# Editing an antibody Fv against a Tepidanaerobacter helix-turn-helix domain protein

The target is a helix-turn-helix domain protein from Tepidanaerobacter.

Target sequence: MNIGHRIKQIRIAKGLQGIQLAEKVGITNVYLSYLENGTKIPSIETLQKICDALGITLSEFFMDENANLPPEYQELIENVKVLSPKQLELLNEFLKTLRQ

Starting Fv, numbered sequentially along each chain: VH: QVQLVQSGAEVKKPGASVKVSCKAFTRIYPNLRIHWVRQAPGQGLEWVGWIRLDDGETNYAQKFQGRVTMTRDTSISTAYMELSRLRSDDTAVYYCARAQTVLEDLNIWGQGTMVTVSS VL: DIQMTQSPSSVSASVGDRVTIACRASESTGNPANWYQQRPGKAPQLLIFANEFLQSGVPSRFSGSGSGTDFTLTINSLQPEDFATYYCQQNYGDRATFGGGTKLEIK

Every structure and outcome here reflects a computed view of the interface, not a laboratory measurement.

## Light N31F and light P32A

If the starting design receives light N31F and P32A, it is predicted to bind less strongly. In CDR-L1, light P32 rests against target I12 and A13, whereas the smaller alanine reaches only I12. Light N31 grazes target A13, K14 and G15, and phenylalanine gains no firmer hold there.

The binder shifts, and heavy N31 picks up a hydrogen bond to target E60. Reduced packing may explain the decline, but the two edits cannot be judged separately. Neither is kept.

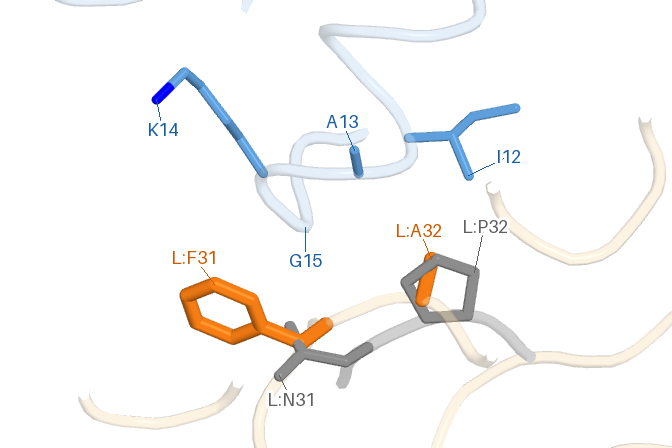
Light N31F and P32A beside target I12, A13, K14 and G15, with old side chains in gray, new ones in orange and target residues in blue. The close-ups each come from a single predicted structure, whose polar contacts are dashed; a bond that most other predictions lack is treated as absent in the text.

## Heavy L103E and light G30L

With heavy L103E and light G30L, predicted affinity is sharply down. Heavy L103 in CDR-H3 lies against target Q9 and I10, while light G30 in CDR-L1 just brushes target G15. The variant cannot be placed reliably, so its contacts are unknown. A charge beside a nonpolar isoleucine is plausibly costly, although replacing a flexible glycine could also disturb CDR-L1. Both edits are dropped.

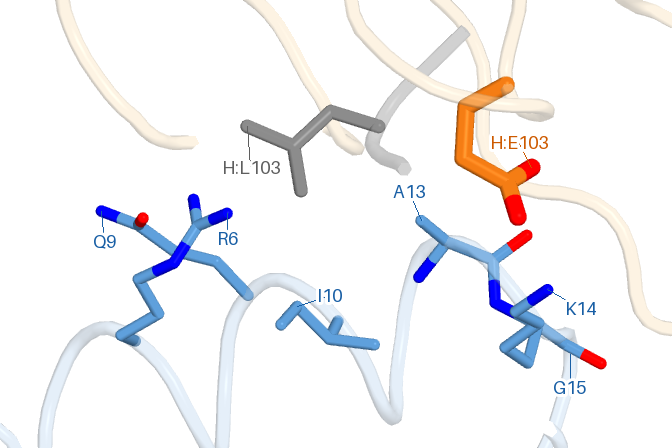
Heavy L103E, laid onto the earlier design's pose, with target R6, Q9, I10, A13, K14 and G15.

## Light F49L

The light F49L variant shows diminished binding in the prediction. Light F49 is a framework residue whose ring sits against target Q9. Leucine is also nonpolar, but its branched shape may fit that glutamine less well. No dependable arrangement of the complex emerges to confirm this, and phenylalanine stays.

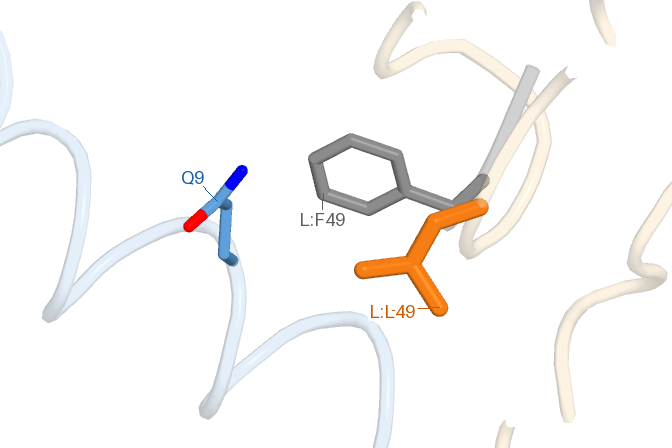
Light F49L beside target Q9.

## Light F49Y

Light F49Y is expected to make a far poorer binder than the best design so far. Tyrosine adds only a hydroxyl to the ring that meets target Q9. That group needs both room and a hydrogen-bond partner and may lack either here, though the modelled complex is too uncertain to tell. The edit is set aside.

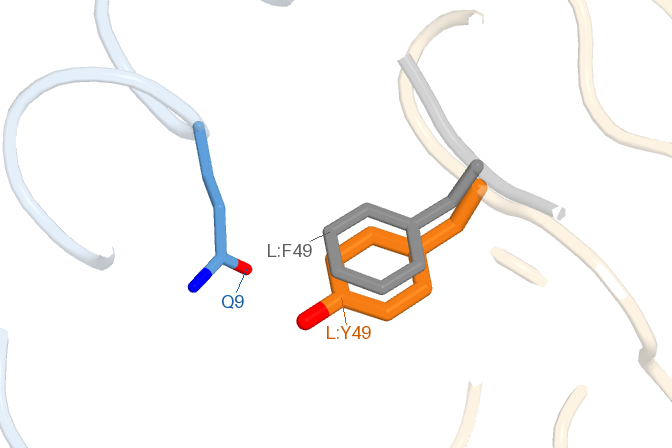
Light F49Y beside target Q9.

## Heavy Y29K

Carrying heavy Y29K, the binder forms a predicted interaction much weaker than that of the best design so far. Heavy Y29 in CDR-H1 leans on target M63 and E65 and hydrogen-bonds to E65. Lysine could in principle pair with that glutamate, yet the variant has no well-defined placement. A flexible, charged chain probably cannot replace the ring's broad packing surface. Tyrosine is retained.

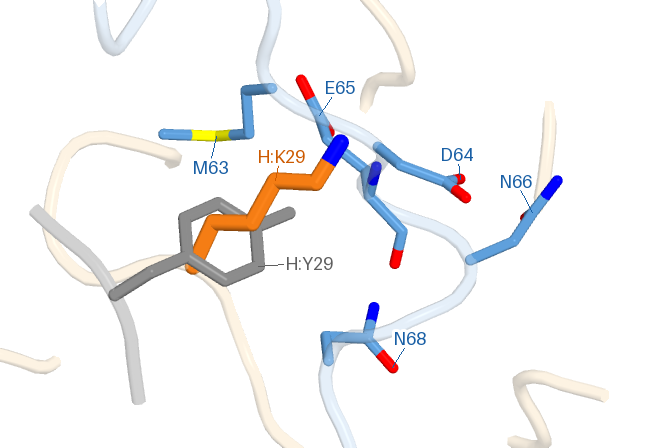
Heavy Y29K, laid onto the earlier design's pose, with target M63, D64, E65, N66 and N68.

## Heavy R27H and light F53M

If the binder takes on heavy R27H and light F53M, it is predicted to bind far less strongly. Heavy R27 in CDR-H1 only skims target N68, whereas light F53 in CDR-L2 covers target K8, Q9 and I12. Losing that ring is the likelier cause, but the edits come together and the new contacts cannot be read with confidence. The starting design remains the best design so far.

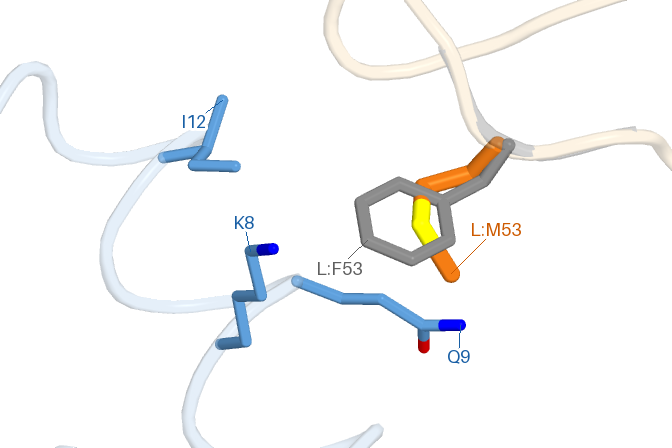
Light F53M, laid onto the earlier design's pose, with target K8, Q9 and I12.

## Heavy Q100R and heavy T101V

With heavy Q100R and T101V, predicted affinity is up. In CDR-H3, heavy Q100 hardly reaches target E65, but arginine lies against it and hydrogen-bonds to target N66. A long, positive side chain plausibly suits this acidic stretch.

At heavy 101, valine gives up threonine's side-chain hydrogen bond to target E65 while preserving the backbone one and a similar branched shape. The gain belongs to the pair, and both edits are carried forward.

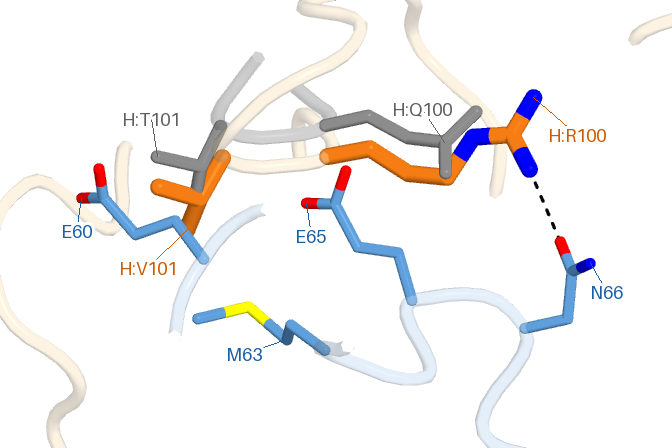
Heavy Q100R and T101V with target E60, M63, E65 and N66.

## Light N31M

The light N31M variant shows enhanced binding in the prediction. This CDR-L1 asparagine lightly touches target K14 and G15, and methionine extends that faint contact to target A13. Elsewhere, heavy V102 gains packing against target I56. The local contacts hardly explain the improvement, which may reflect a subtle settling of the interface. The edit joins the best design so far.

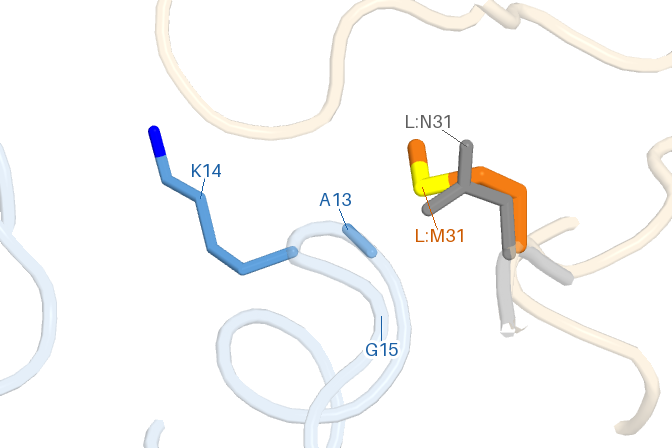
Light N31M beside target A13, K14 and G15.

## Light P32G and light S56R

Light P32G and S56R are expected to leave the binder on par with the best design so far. Glycine trades the proline's packing against target I12 and A13 for a hydrogen bond between its own backbone and that of target I12. In CDR-L2, light S56 grazes target N68, while arginine rests on target N66.

Light A50 also gains contact with target Q9, and light F53 with target H5. These additions may simply offset the lost proline ring. Neither edit is adopted.

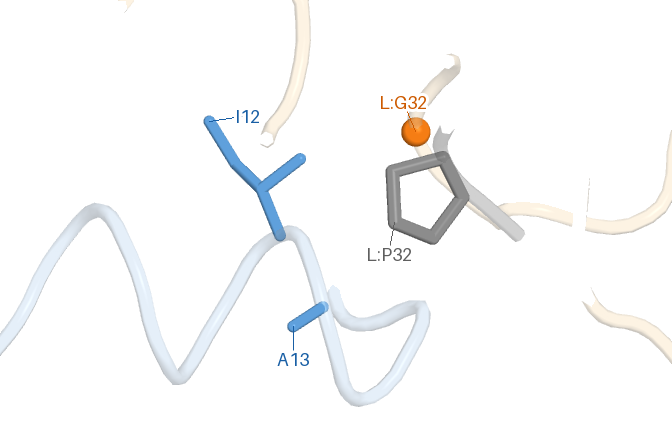
Light P32G beside target I12 and A13.

## Heavy R100K and heavy V101H

Carrying heavy R100K and V101H, the binder has a far weaker modelled interaction than the best design so far. Lysine preserves the charge of heavy R100 but loses its contacts with target E65 and N66 and finds no lasting replacement. Heavy V101, which by now nestles against target M63 and E65, also bonds to E65 through its backbone. Histidine merely brushes target R6, E60, F61 and M63.

The binder moves, and both positions let go of target E65, which probably accounts for the loss. Either edit could be responsible, and both are discarded.

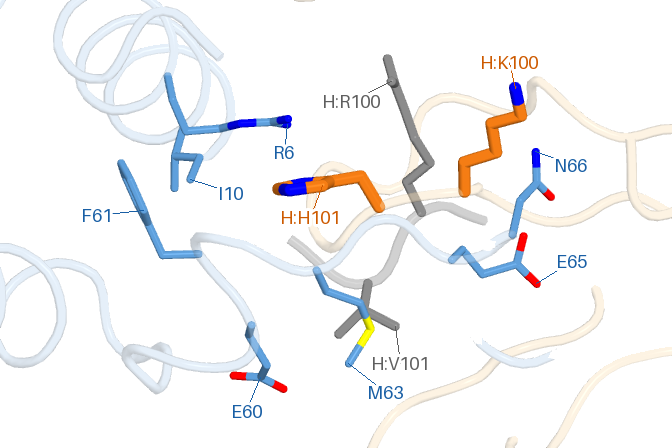
Heavy R100K and V101H, with the old binder laid onto the new pose, among target R6, I10, E60, F61, M63, E65 and N66.

## Heavy L32S

If the binder receives heavy L32S, it is predicted to bind more strongly. This CDR-H1 leucine has no consistent contact with the target, and serine only just reaches target E65. The binder repositions, however, with heavy Y29 gaining packing against target E65 and heavy R98 gaining a hydrogen bond to that residue's backbone. The benefit therefore seems indirect: a smaller side chain may let nearby residues seat better. The edit is kept.

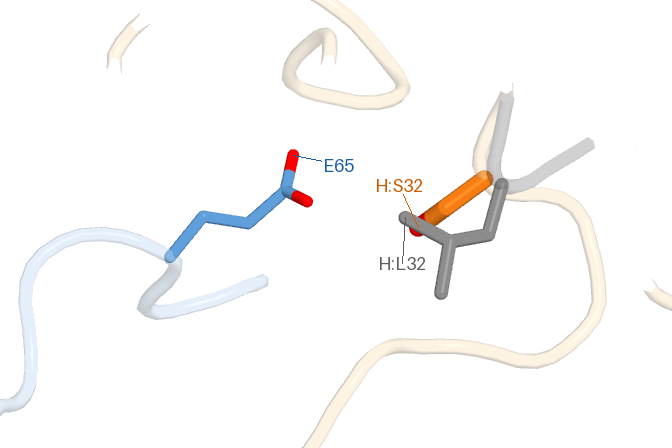
Heavy L32S near target E65, with the old binder laid onto the new pose.

## Light G30S

With light G30S, predicted affinity is flat. Serine turns a glancing contact with target G15 into a hydrogen bond to its backbone. Such a bond replaces bonds to water, so its net value may be small. Glycine stays.

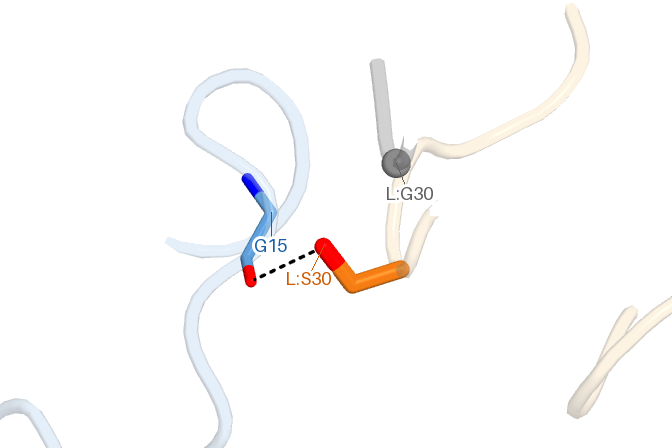
Light G30S beside target G15.

## Light F53L

The light F53L variant shows greatly diminished binding in the prediction. In the best design so far, the ring spans target K8 and Q9. Leucine holds only target Q9, and the neighboring salt bridge from light E52 to target K8 disappears. The ring may steady the lysine for that pairing, a reading consistent with the poor result of the earlier variant containing light F53M. Phenylalanine is retained.

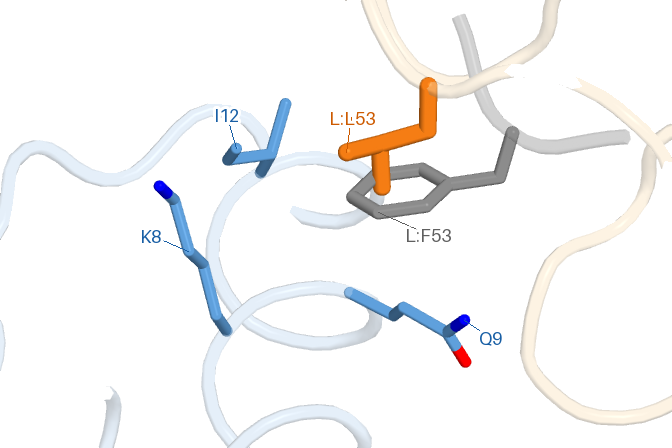
Light F53L with target K8, Q9 and I12.

## Heavy V101W and light F49L

Heavy V101W with light F49L is expected to make a poorer binder than the best design so far. Tryptophan keeps the contact with target M63 and the backbone bond to target E65. It no longer packs against E65, instead lying against target E60 and hydrogen-bonding to it. Heavy V102 adds a backbone bond to target E65, and light F53 reaches target H5.

Light L49, meanwhile, keeps little of the ring's contact with target Q9. Since that edit was unfavorable alone, it may be the cause here too, leaving tryptophan's own effect unresolved. Neither edit is kept.

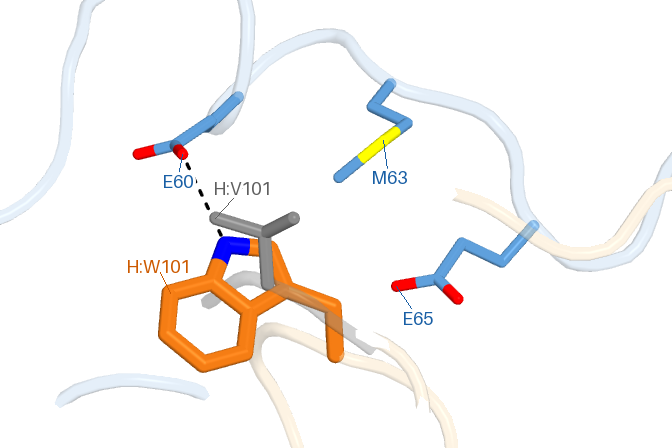
Heavy V101W with target E60, M63 and E65.

## Heavy V101P

Carrying heavy V101P, the binder forms a predicted interaction that roughly matches that of the best design so far. Proline still meets target M63 but loses the packing and backbone bond to target E65. Also lost are the hydrogen bonds from heavy R98 to target E65 and heavy R100 to target N66, along with heavy V102's contact with target E60.

The contacts do not explain the even outcome, although a stiffer loop might compensate. Valine stays.

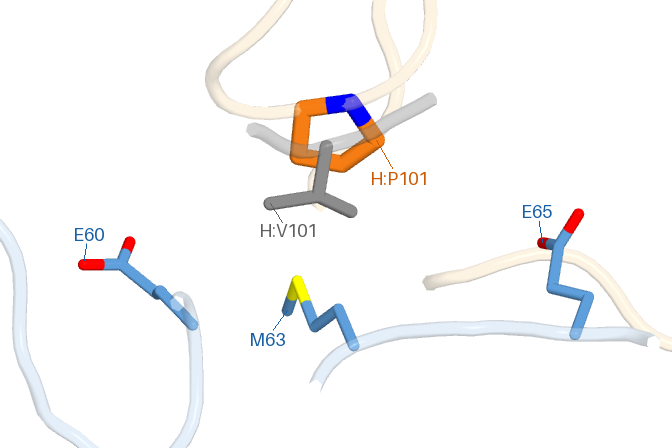
Heavy V101P with target E60, M63 and E65.

## Light F49N

If the binder takes on light F49N, it is predicted to bind about as strongly. Asparagine replaces the ring's packing with a hydrogen bond to target Q9. Heavy V102 gains a backbone bond to target E65, heavy E104 forms a salt bridge with target K14, and light M31 settles against that lysine. Heavy V101 loses its contact with target M63.

A ring is thus apparently dispensable at light 49 when other contacts compensate. Leucine and tyrosine may offer neither phenylalanine's fit nor asparagine's bonding geometry, though they were tried in different backgrounds. The edit is not adopted.

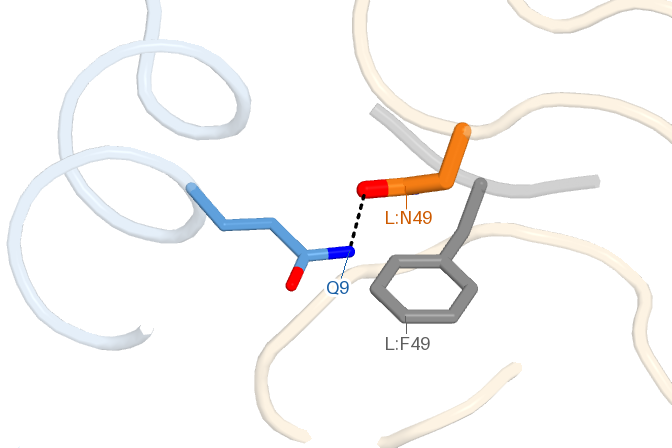
Light F49N beside target Q9.

## Heavy T26F

With heavy T26F, predicted affinity is essentially level. In the best design so far, this CDR-H1 threonine has no stable target contact, and phenylalanine only skims target N68 and L69. The ring probably buries too little surface to matter, and threonine remains.

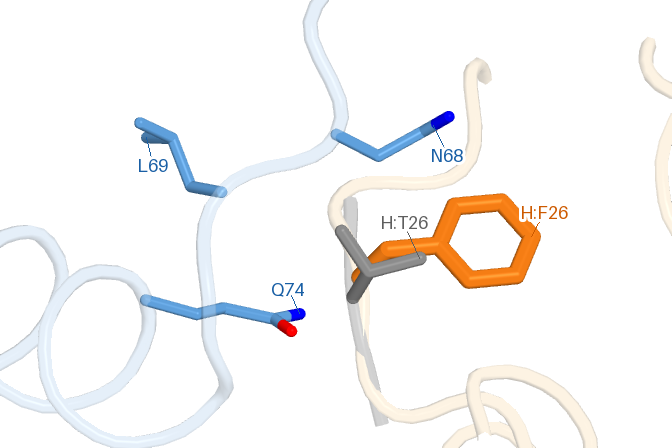
Heavy T26F, with the old binder laid onto the new pose, near target N68, L69 and Q74.

## The resulting design

The best design overall carries heavy L32S, Q100R and T101V together with light N31M. It is predicted to bind far better than the starting design, and its interface is modelled with confidence.

Final sequence: VH: QVQLVQSGAEVKKPGASVKVSCKAFTRIYPNSRIHWVRQAPGQGLEWVGWIRLDDGETNYAQKFQGRVTMTRDTSISTAYMELSRLRSDDTAVYYCARARVVLEDLNIWGQGTMVTVSS VL: DIQMTQSPSSVSASVGDRVTIACRASESTGMPANWYQQRPGKAPQLLIFANEFLQSGVPSRFSGSGSGTDFTLTINSLQPEDFATYYCQQNYGDRATFGGGTKLEIK

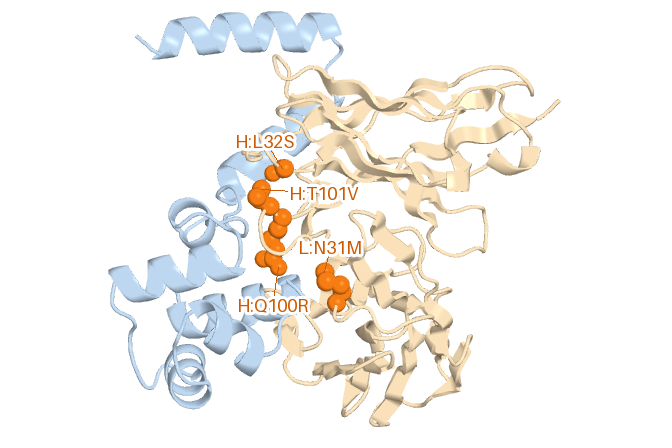
The whole final complex, with the target in pale blue, the binder in pale orange and side chains that differ from the start as orange spheres.

## What the target wants from a binder

The predictions favor a binder that surrounds target M63, E65 and N66 with heavy-chain residues. An aromatic ring at heavy 29 supplies packing, heavy R98 forms a salt bridge with target E65, and both heavy R98 and N107 bond to its backbone. Arginine at heavy 100 works well alongside a compact valine or proline at heavy 101, and a small serine at heavy 32 appears to help this group settle. Nonpolar heavy V102 and L103 cover target I10 and its surroundings, while heavy Q1 and Q3 add hydrogen bonds to target Q74 and N68.

Along the target helix from K8 to A13, the predictions favor phenylalanine at light 53 beside the salt-bridging light E52. Light 49 can meet target Q9 with either phenylalanine or asparagine. Light P32 and A50 cover target I12, and methionine is preferred to asparagine at light 31.

They disfavor lysine at heavy 29, leucine at light 53, and leucine or tyrosine at light 49. Glutamate at heavy 103, lysine at heavy 100, histidine at heavy 101 and methionine at light 53 are also suspect, though each is seen only alongside another edit. Extra contacts at light 30 or heavy 26 bring no clear predicted gain.